The target is Protein FAM136A.

Target sequence: MDDAQARVQKAVNSMWNTLDKDCLRKVQIEMLNCSLDCCKNQSLNIEEVQGCMERCSSKLSNTQTFIQNELQMFEDRLQRCVRDCQDRTKDQIGPNPSETELHKHKAGLEKCVVKCVDNHIDLFPNFIKKLTESIKKS

Starting binder: MPDNLLRSLKLDIELQVVQWEQRIDEQKYRLWAREDPESVNYEYYDRRRAEYRARIAELRAALAALA

Structure prediction before any mutation:
Amino acid sequence: MDDAQARVQKAVNSMWNTLDKDCLRKVQIEMLNCSLDCCKNQSLNIEEVQGCMERCSSKLSNTQTFIQNELQMFEDRLQRCVRDCQDRTKDQIGPNPSETELHKHKAGLEKCVVKCVDNHIDLFPNFIKKLTESIKKS
Amino acid sequence: MPDNLLRSLKLDIELQVVQWEQRIDEQKYRLWAREDPESVNYEYYDRRRAEYRARIAELRAALAALA
């Protein structure tokens, strides 16, 4: 369990680093350059500068929303896999399980969850490709 | 514990998103403060910074409780 948790955390961190290098940093730099022009415009009052900067941020905001939605879908898929593991384990437990039976079921649940994690980590390269293509199109 | 794995993943993802948002706000603030320090809406950014710091602390405490 702790090893699978560490692998998921490492995979998520690696995904973020890849997204940042490949496309997010470029969108962020564009937003900041646009925002700089807003701040330099001496004819704008405070509210107008903030409105100007908000308009500069629209592509970044849309990108953030897209990434959050896609990560939620990833979480939902993994949660469904783990829930299936738990349901199958529950279906196998009799009314009065011994300590040996509980230990066996616990080990089986752990193996099932580890397989869920490994299968979903293997999908990350395609997940990153999908996000990168969608960000470039938006 | 499978529940802890799922909770940890959800919290890790949210923490990374909130930290990214905080960095964007701080960059906007520093850019404005550098270009026109007399016009910057300091109260707005002070409030947002405090909100981000509180949320990050909450998320880190929740992650520590799962360790």
């Amino acid at each position: 369990m702790d090893d699978a948790q560490a692998r998921v955390q490492k995979a998520v961190n690696s995904m973020w680093n890849t997204l940042d290098k490949d496309c997010l940093r470029k969108v962020q730099i564009e937003m900041l350059n646009c925002s700089l022009d807003c701040c330099k415009n001496q004819s704008l009052n405070i509210e107008e500068v903030q409105g100007c900067m908000e308009r500069c941020s629209s592509k970044l905001s849309n990108t953030q929303t897209f990434i959050q939605n896609e990560l939620q879908m990833f979480e939902d898929r993994l949660q469904r896999c783990v829930r299936d593991c738990q349901d199958r384990t529950k279906d196998q437990i009799g009314p009065n399980p011994s300590e040996t039976e509980l230990h066996k079921h616990k080990a089986g649940l752990e193996k099932c969850v580890v397989k869920c994690v490994d299968n979903h980590i293997d999908l990350f390269p395609n997940f990153i490709k999908k996000l990168t293509e969608s960000i470039k199109k938006s | 514990m499978p529940d802890n794995l799922l909770r940890s993943l959800k919290l890790d993802i949210e923490l990374q998103v909130v930290q990214w948002e905080q960095r964007i706000d701080e960059q906007k603030y520093r850019l404005w403060a550098r270009e026109d320090p007399e016009s910057v809406n300091y109260e707005y950014y002070d409030r947002r910074r405090a909100e981000y710091r509180a949320r990050i602390a909450e998320l880190r405490a929740a992650l520590a409780a799962l360790a």

All structures and binding outcomes described here are computed predictions, and none has been measured.

The first trial is L9K/K28M, and the predicted binding call is a large loss. In the starting design, L9 on the binder's first helix lies against the target's V8 and F74, while K28 runs along target M31 and M53 and hydrogen-bonds to S57. The variant cannot be placed reliably. Burying a charge at position 9 is a plausible cause, but the two mutations are not separated.

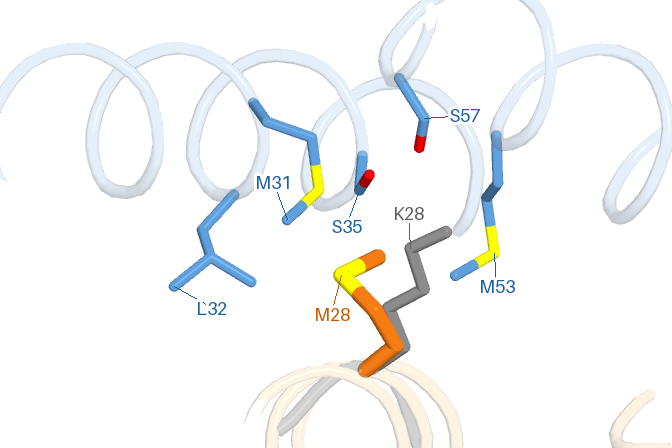
K28M overlaid on the earlier pose near target M31, M53 and S57, with the old side chain gray, the new one orange and target residues blue. Dashes in these pictures mark polar contacts in a single prediction; the text goes by what most predictions agree on, which may be fewer bonds.

What V17T/L31Y does to predicted binding is weaken it sharply. Binder V17 normally meets target W16 and Q68, and L31 nestles among target L32, S35 and L36. No convincing complex remains, and either the added polarity at 17 or the added bulk at 31 could be responsible.

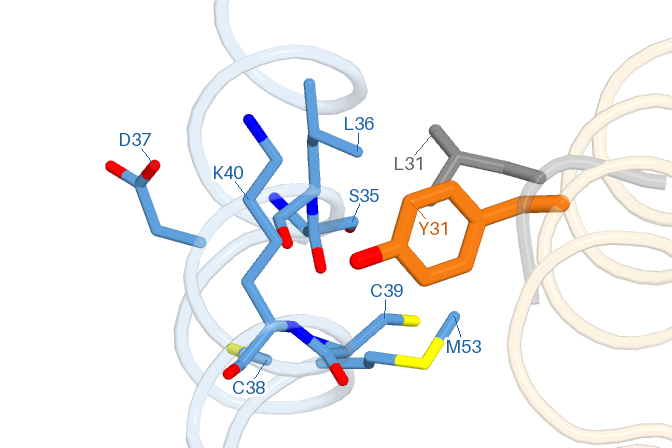
L31Y superimposed on the earlier pose, beside target S35, L36 and C39.

In the model, D3E renders the binder about as sticky toward the target as before. Both acids hydrogen-bond to target Q86, so the extra methylene seems to offer nothing. The starting sequence remains the working design.

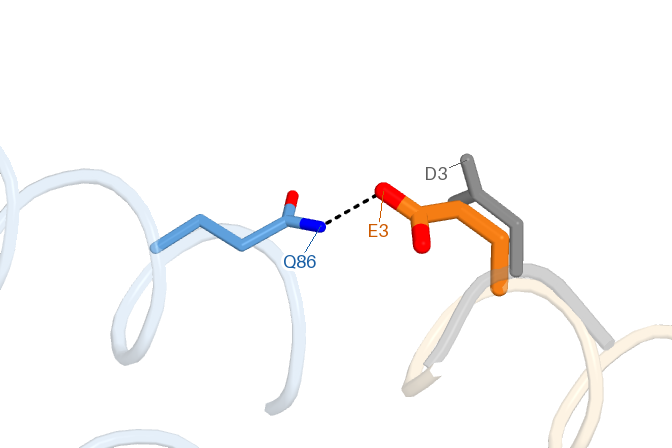
D3E beside target Q86.

R23E is expected to weaken binding severely. Binder R23 has no consistent partner on the target, yet the variant finds no dependable binding mode. The contacts do not explain this; reversing the charge may disturb the binder's own helix or its broader electrostatics.

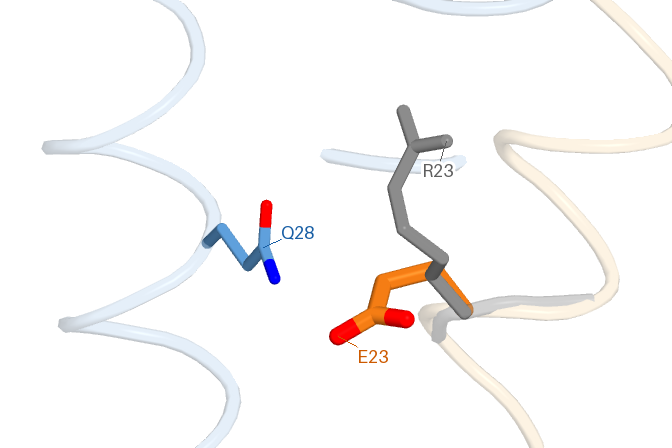
R23E laid over the earlier pose, near target Q28.

For L6V/L31A, the computed call is a large loss. Binder L6 reaches target L78, Q79 and V82, whereas valine gives up L78. At 31, alanine only grazes target L36 and C39, and binder S8 also slips from its packing against target Q5. Both truncations remove nonpolar contact, so both may contribute.

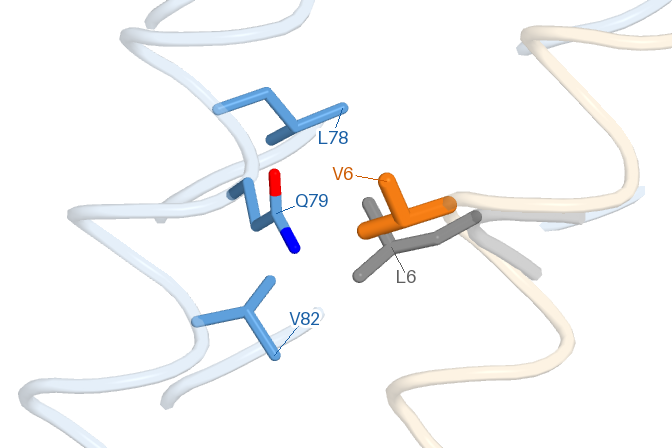
L6V with target L78, Q79 and V82.

What L31Q does to modelled binding is weaken it greatly. The leucine's fit against target L32, S35 and L36 gives way to an uncertain complex. This single mutation shows that position 31 matters, probably because an amide is a poor partner for two leucines.

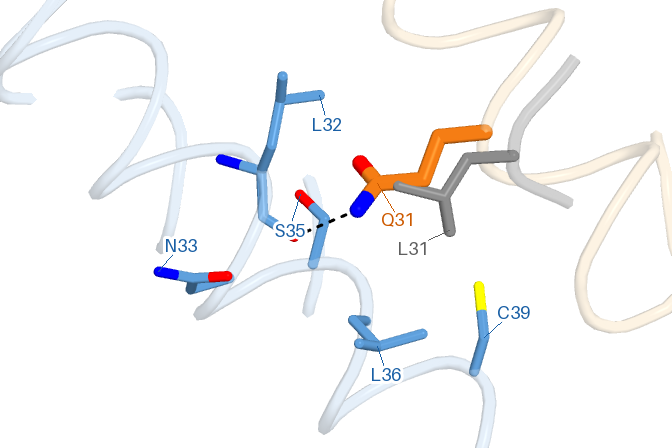
L31Q among target L32, S35 and L36.

K28Q/L31F renders the binder less sticky in the prediction. Binder Q28 contacts target M31 and L32 but lacks the lysine's hydrogen bond to S57, and F31 keeps target L32 and L36 without S35. The neighbours adjust, with binder W32 trading target I46 for S35 and L36. Either mutation might be shifting this end of the helix into a poorer fit.

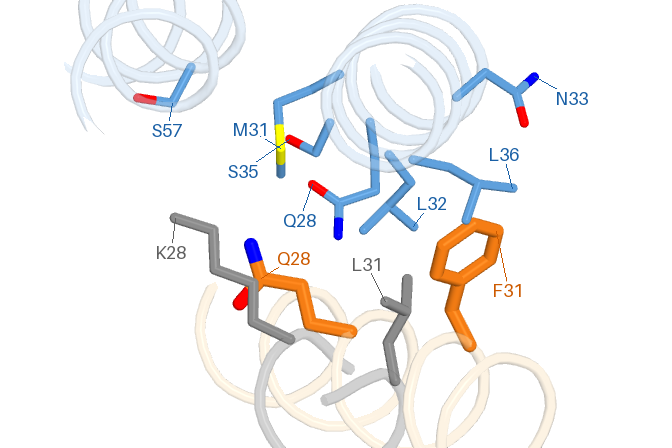
K28Q/L31F with target M31, L32, S35, L36 and S57.

K10R/K28G is expected to weaken binding substantially. Binder K10 rests against target E75, and arginine preserves its charge. Glycine removes the side chain that reaches target M31, M53 and S57, and tends to destabilize helices. That makes it the likelier culprit, though there is no trustworthy structure to check.

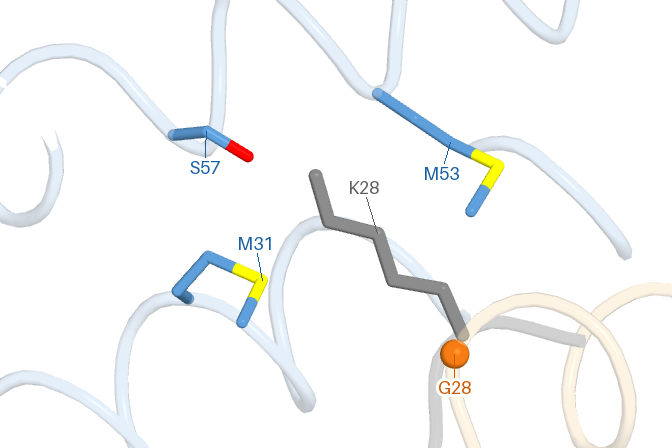
K28G set onto the earlier pose, with target M31, M53 and S57.

The predicted call for M1F/L31A is a heavy loss. The binder's M1 only brushes the target's M1, while L31 fills the patch around target L32 and L36. The variant has no well-defined placement. Phenylalanine cannot be cleared, but every design that replaces L31 has fared worse.

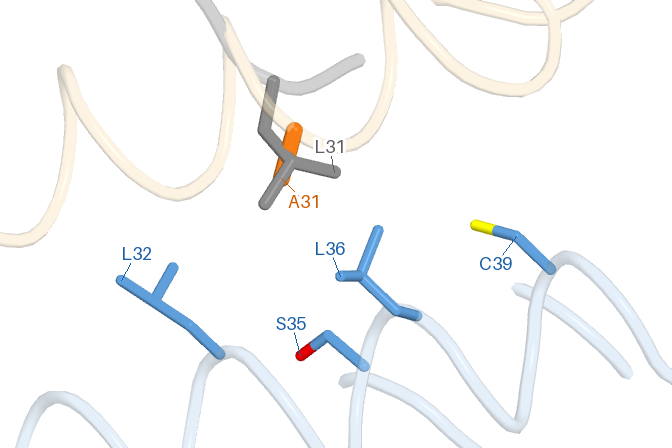
L31A facing target L32, S35, L36 and C39.

What D12Q does to predicted binding is strengthen it. The aspartate hydrogen-bonds to target Q9; glutamine drops that bond and lies along both Q9 and V12. Binder L5 gains target V8, while binder S8 loses its hold on target Q5. A longer, neutral side chain apparently suits this partly nonpolar surface, and D12Q enters the working design.

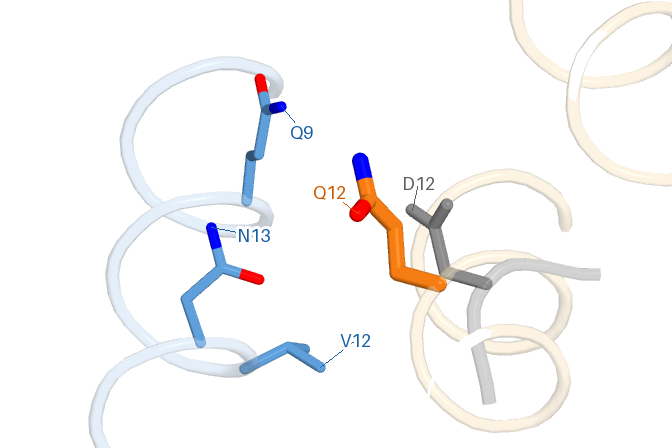
D12Q alongside target Q9, V12 and N13.

By the model's account, D3M/D36I renders the binder stickier. Neither aspartate holds a steady contact in the working design. M3 now settles against target V82, and I36, in the loop after the first helix, lightly meets target C39 and V49. Added nonpolar contact or reduced negative charge could explain the gain, and both mutations are carried forward without separate credit.

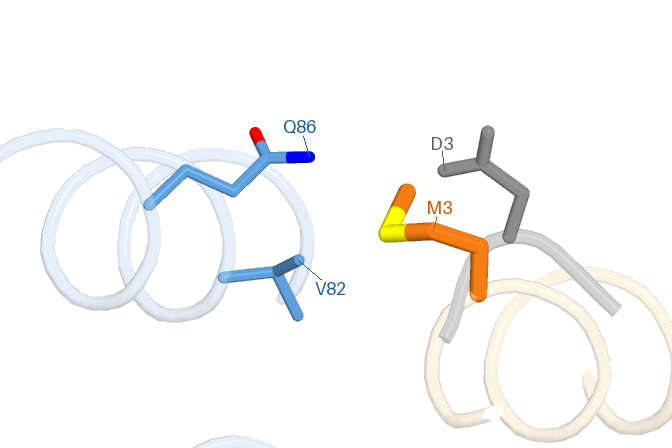
D3M near target V82 and Q86.

Q27L is expected to weaken binding drastically. In the working design, binder Q27 hydrogen-bonds to target Q28 and leans on L32. Leucine cannot make that bond, and the model no longer settles on a complex, suggesting that the amide is important here.

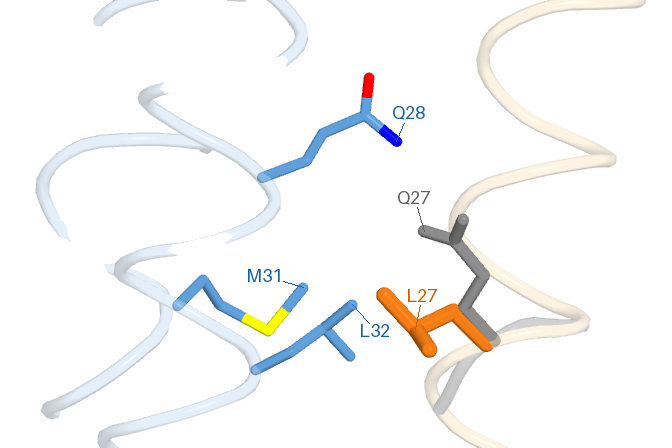
Q27L mapped onto the earlier pose, with target Q28, M31 and L32.

The computed call for E21L/Y42W is essentially no change. Binder E21 hydrogen-bonds to target Q68, whereas L21 meets target Q5 and V8 because the binder adopts a different pose. Position 42, on the second helix, has no lasting target contact either way. This says little about leucine in the original arrangement, and neither mutation is kept.

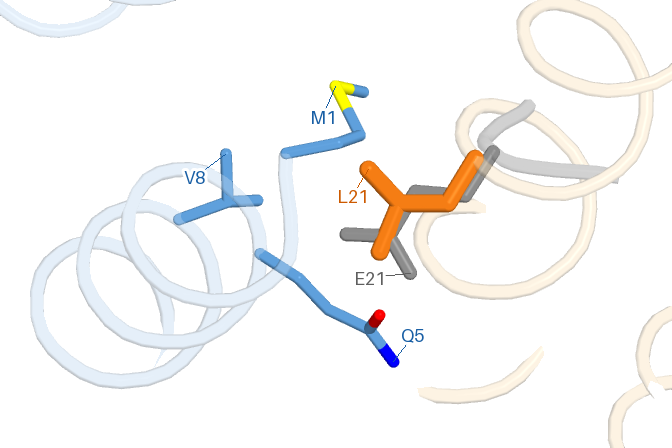
E21L near target M1, Q5 and V8, with the old binder overlaid on the new pose.

What P2A does to modelled binding is leave it about as it is. Proline touches target L109, E110 and V113; alanine retains the latter two, and the two chains' M1 residues come together. The ring seems dispensable, but the working design keeps it.

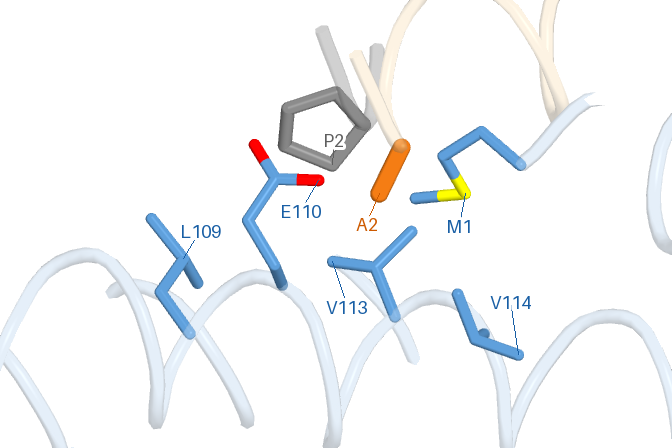
P2A beside target L109, E110 and V113.

K28I renders the binder neither appreciably more nor less sticky in the prediction. Lysine contacts target M31 and hydrogen-bonds to S57, while isoleucine ends up at target L109 and V113 in a different binding mode. That is no evidence that isoleucine fits the lysine's site, and K28 stays.

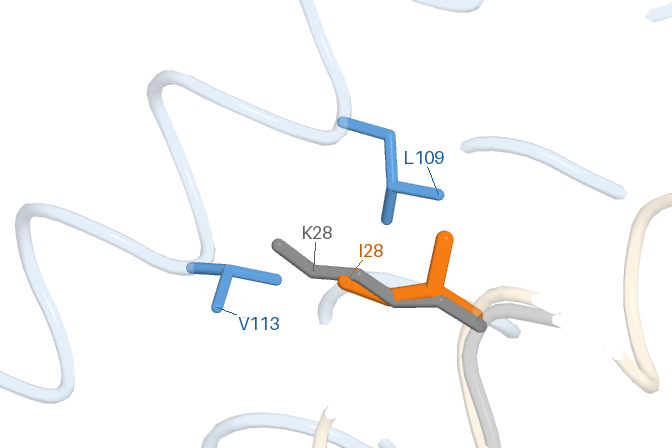
K28I with target L109 and V113, the old binder superimposed on the new pose.

S8F/K10L is expected to improve binding. Binder S8 has no stable contact at this stage, whereas phenylalanine spreads across target Q5, V8 and Q9. L10 stays against target E75 but gives up the lysine's hydrogen bond to Q79. Elsewhere, binder I13 gains target F74, the backbone of binder L66 bonds to target Q5, and binder E21 loses its bond to target Q68. The ring's new coverage is an appealing explanation, although it is not isolated. Both mutations join the working design.

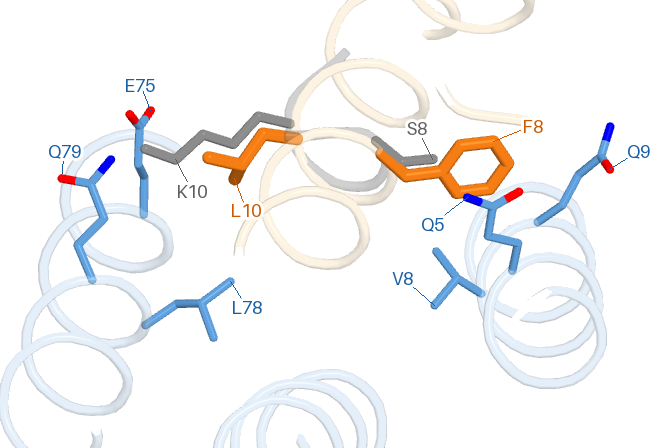
S8F/K10L with target Q5, V8, Q9, E75 and Q79.

The predicted call for R23W is a loss. Arginine only skims target W16, and tryptophan rests against target Q28, so the contacts alone do not account for the decline. Together with R23E, this suggests that the positive charge, or a role within the binder, matters.

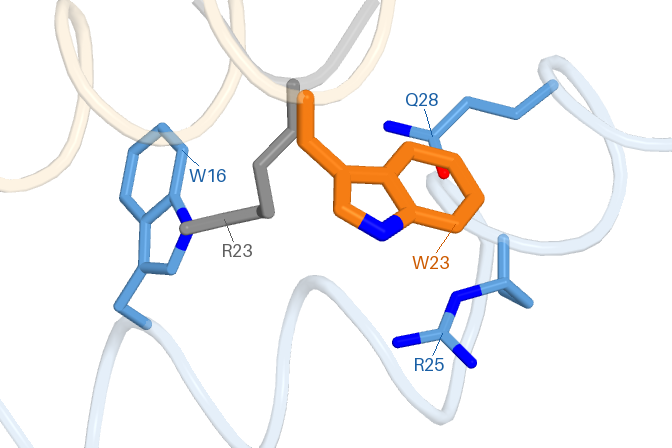
R23W near target W16, R25 and Q28.

What I13L does to computed binding is leave it roughly unchanged. Both isomers sit among target V12, L71, F74 and F124, so this hydrophobic pocket appears to accept either branching pattern. The working design retains I13.

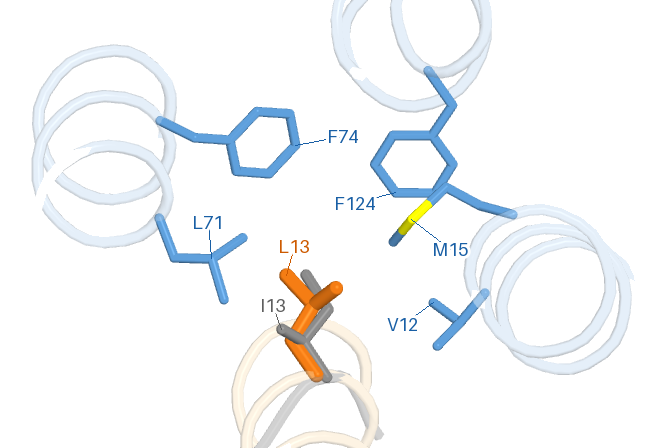
I13L among target V12, M15, L71, F74 and F124.

The best design overall is D3M/S8F/K10L/D12Q/D36I. It is predicted to bind far better than the start, with a confidently modelled interface.

Final binder: MPMNLLRFLLLQIELQVVQWEQRIDEQKYRLWAREIPESVNYEYYDRRRAEYRARIAELRAALAALA

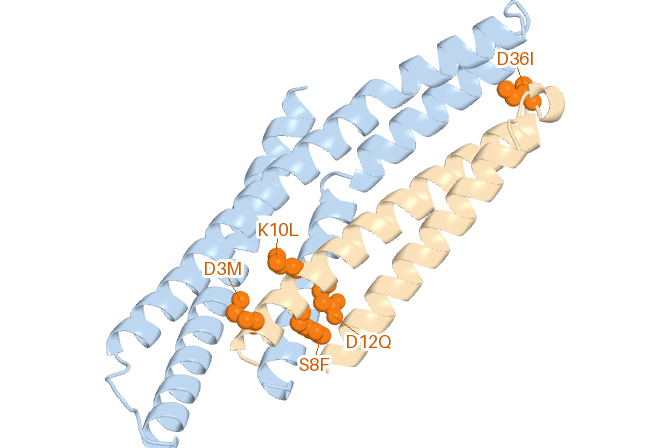
The final complex, with the target pale blue, the binder pale orange and side chains that differ from the start as orange spheres.

For this target, the predictions favor a long helix with a largely hydrophobic face. Binder L5, L6, L9 and I13 cover the surface around target V8, F74 and L78, W20 sits by target W16 and I67, and L31 and W32 hold the far end at target L36 and M53. Position 31 does best with leucine, position 13 takes leucine or isoleucine, and the roles of L5 and the tryptophans rest on contacts alone. Gains come with neutral glutamine at 12 and with nonpolar side chains introduced in pairs, at 3 and 36 and at 8 and 10.

The predictions also favor keeping several polar binder residues: Q27 for its hydrogen bond to target Q28, R23 despite its scant contact, and, less certainly, K28 for its reach to target S57. They argue against a polar residue at 31, leucine at 27, and an acid or bulky aromatic at 23. On the weaker evidence of paired mutations, they also discourage a charge at 9, a shorter side chain at 6, glycine at 28, and alanine or an aromatic at 31.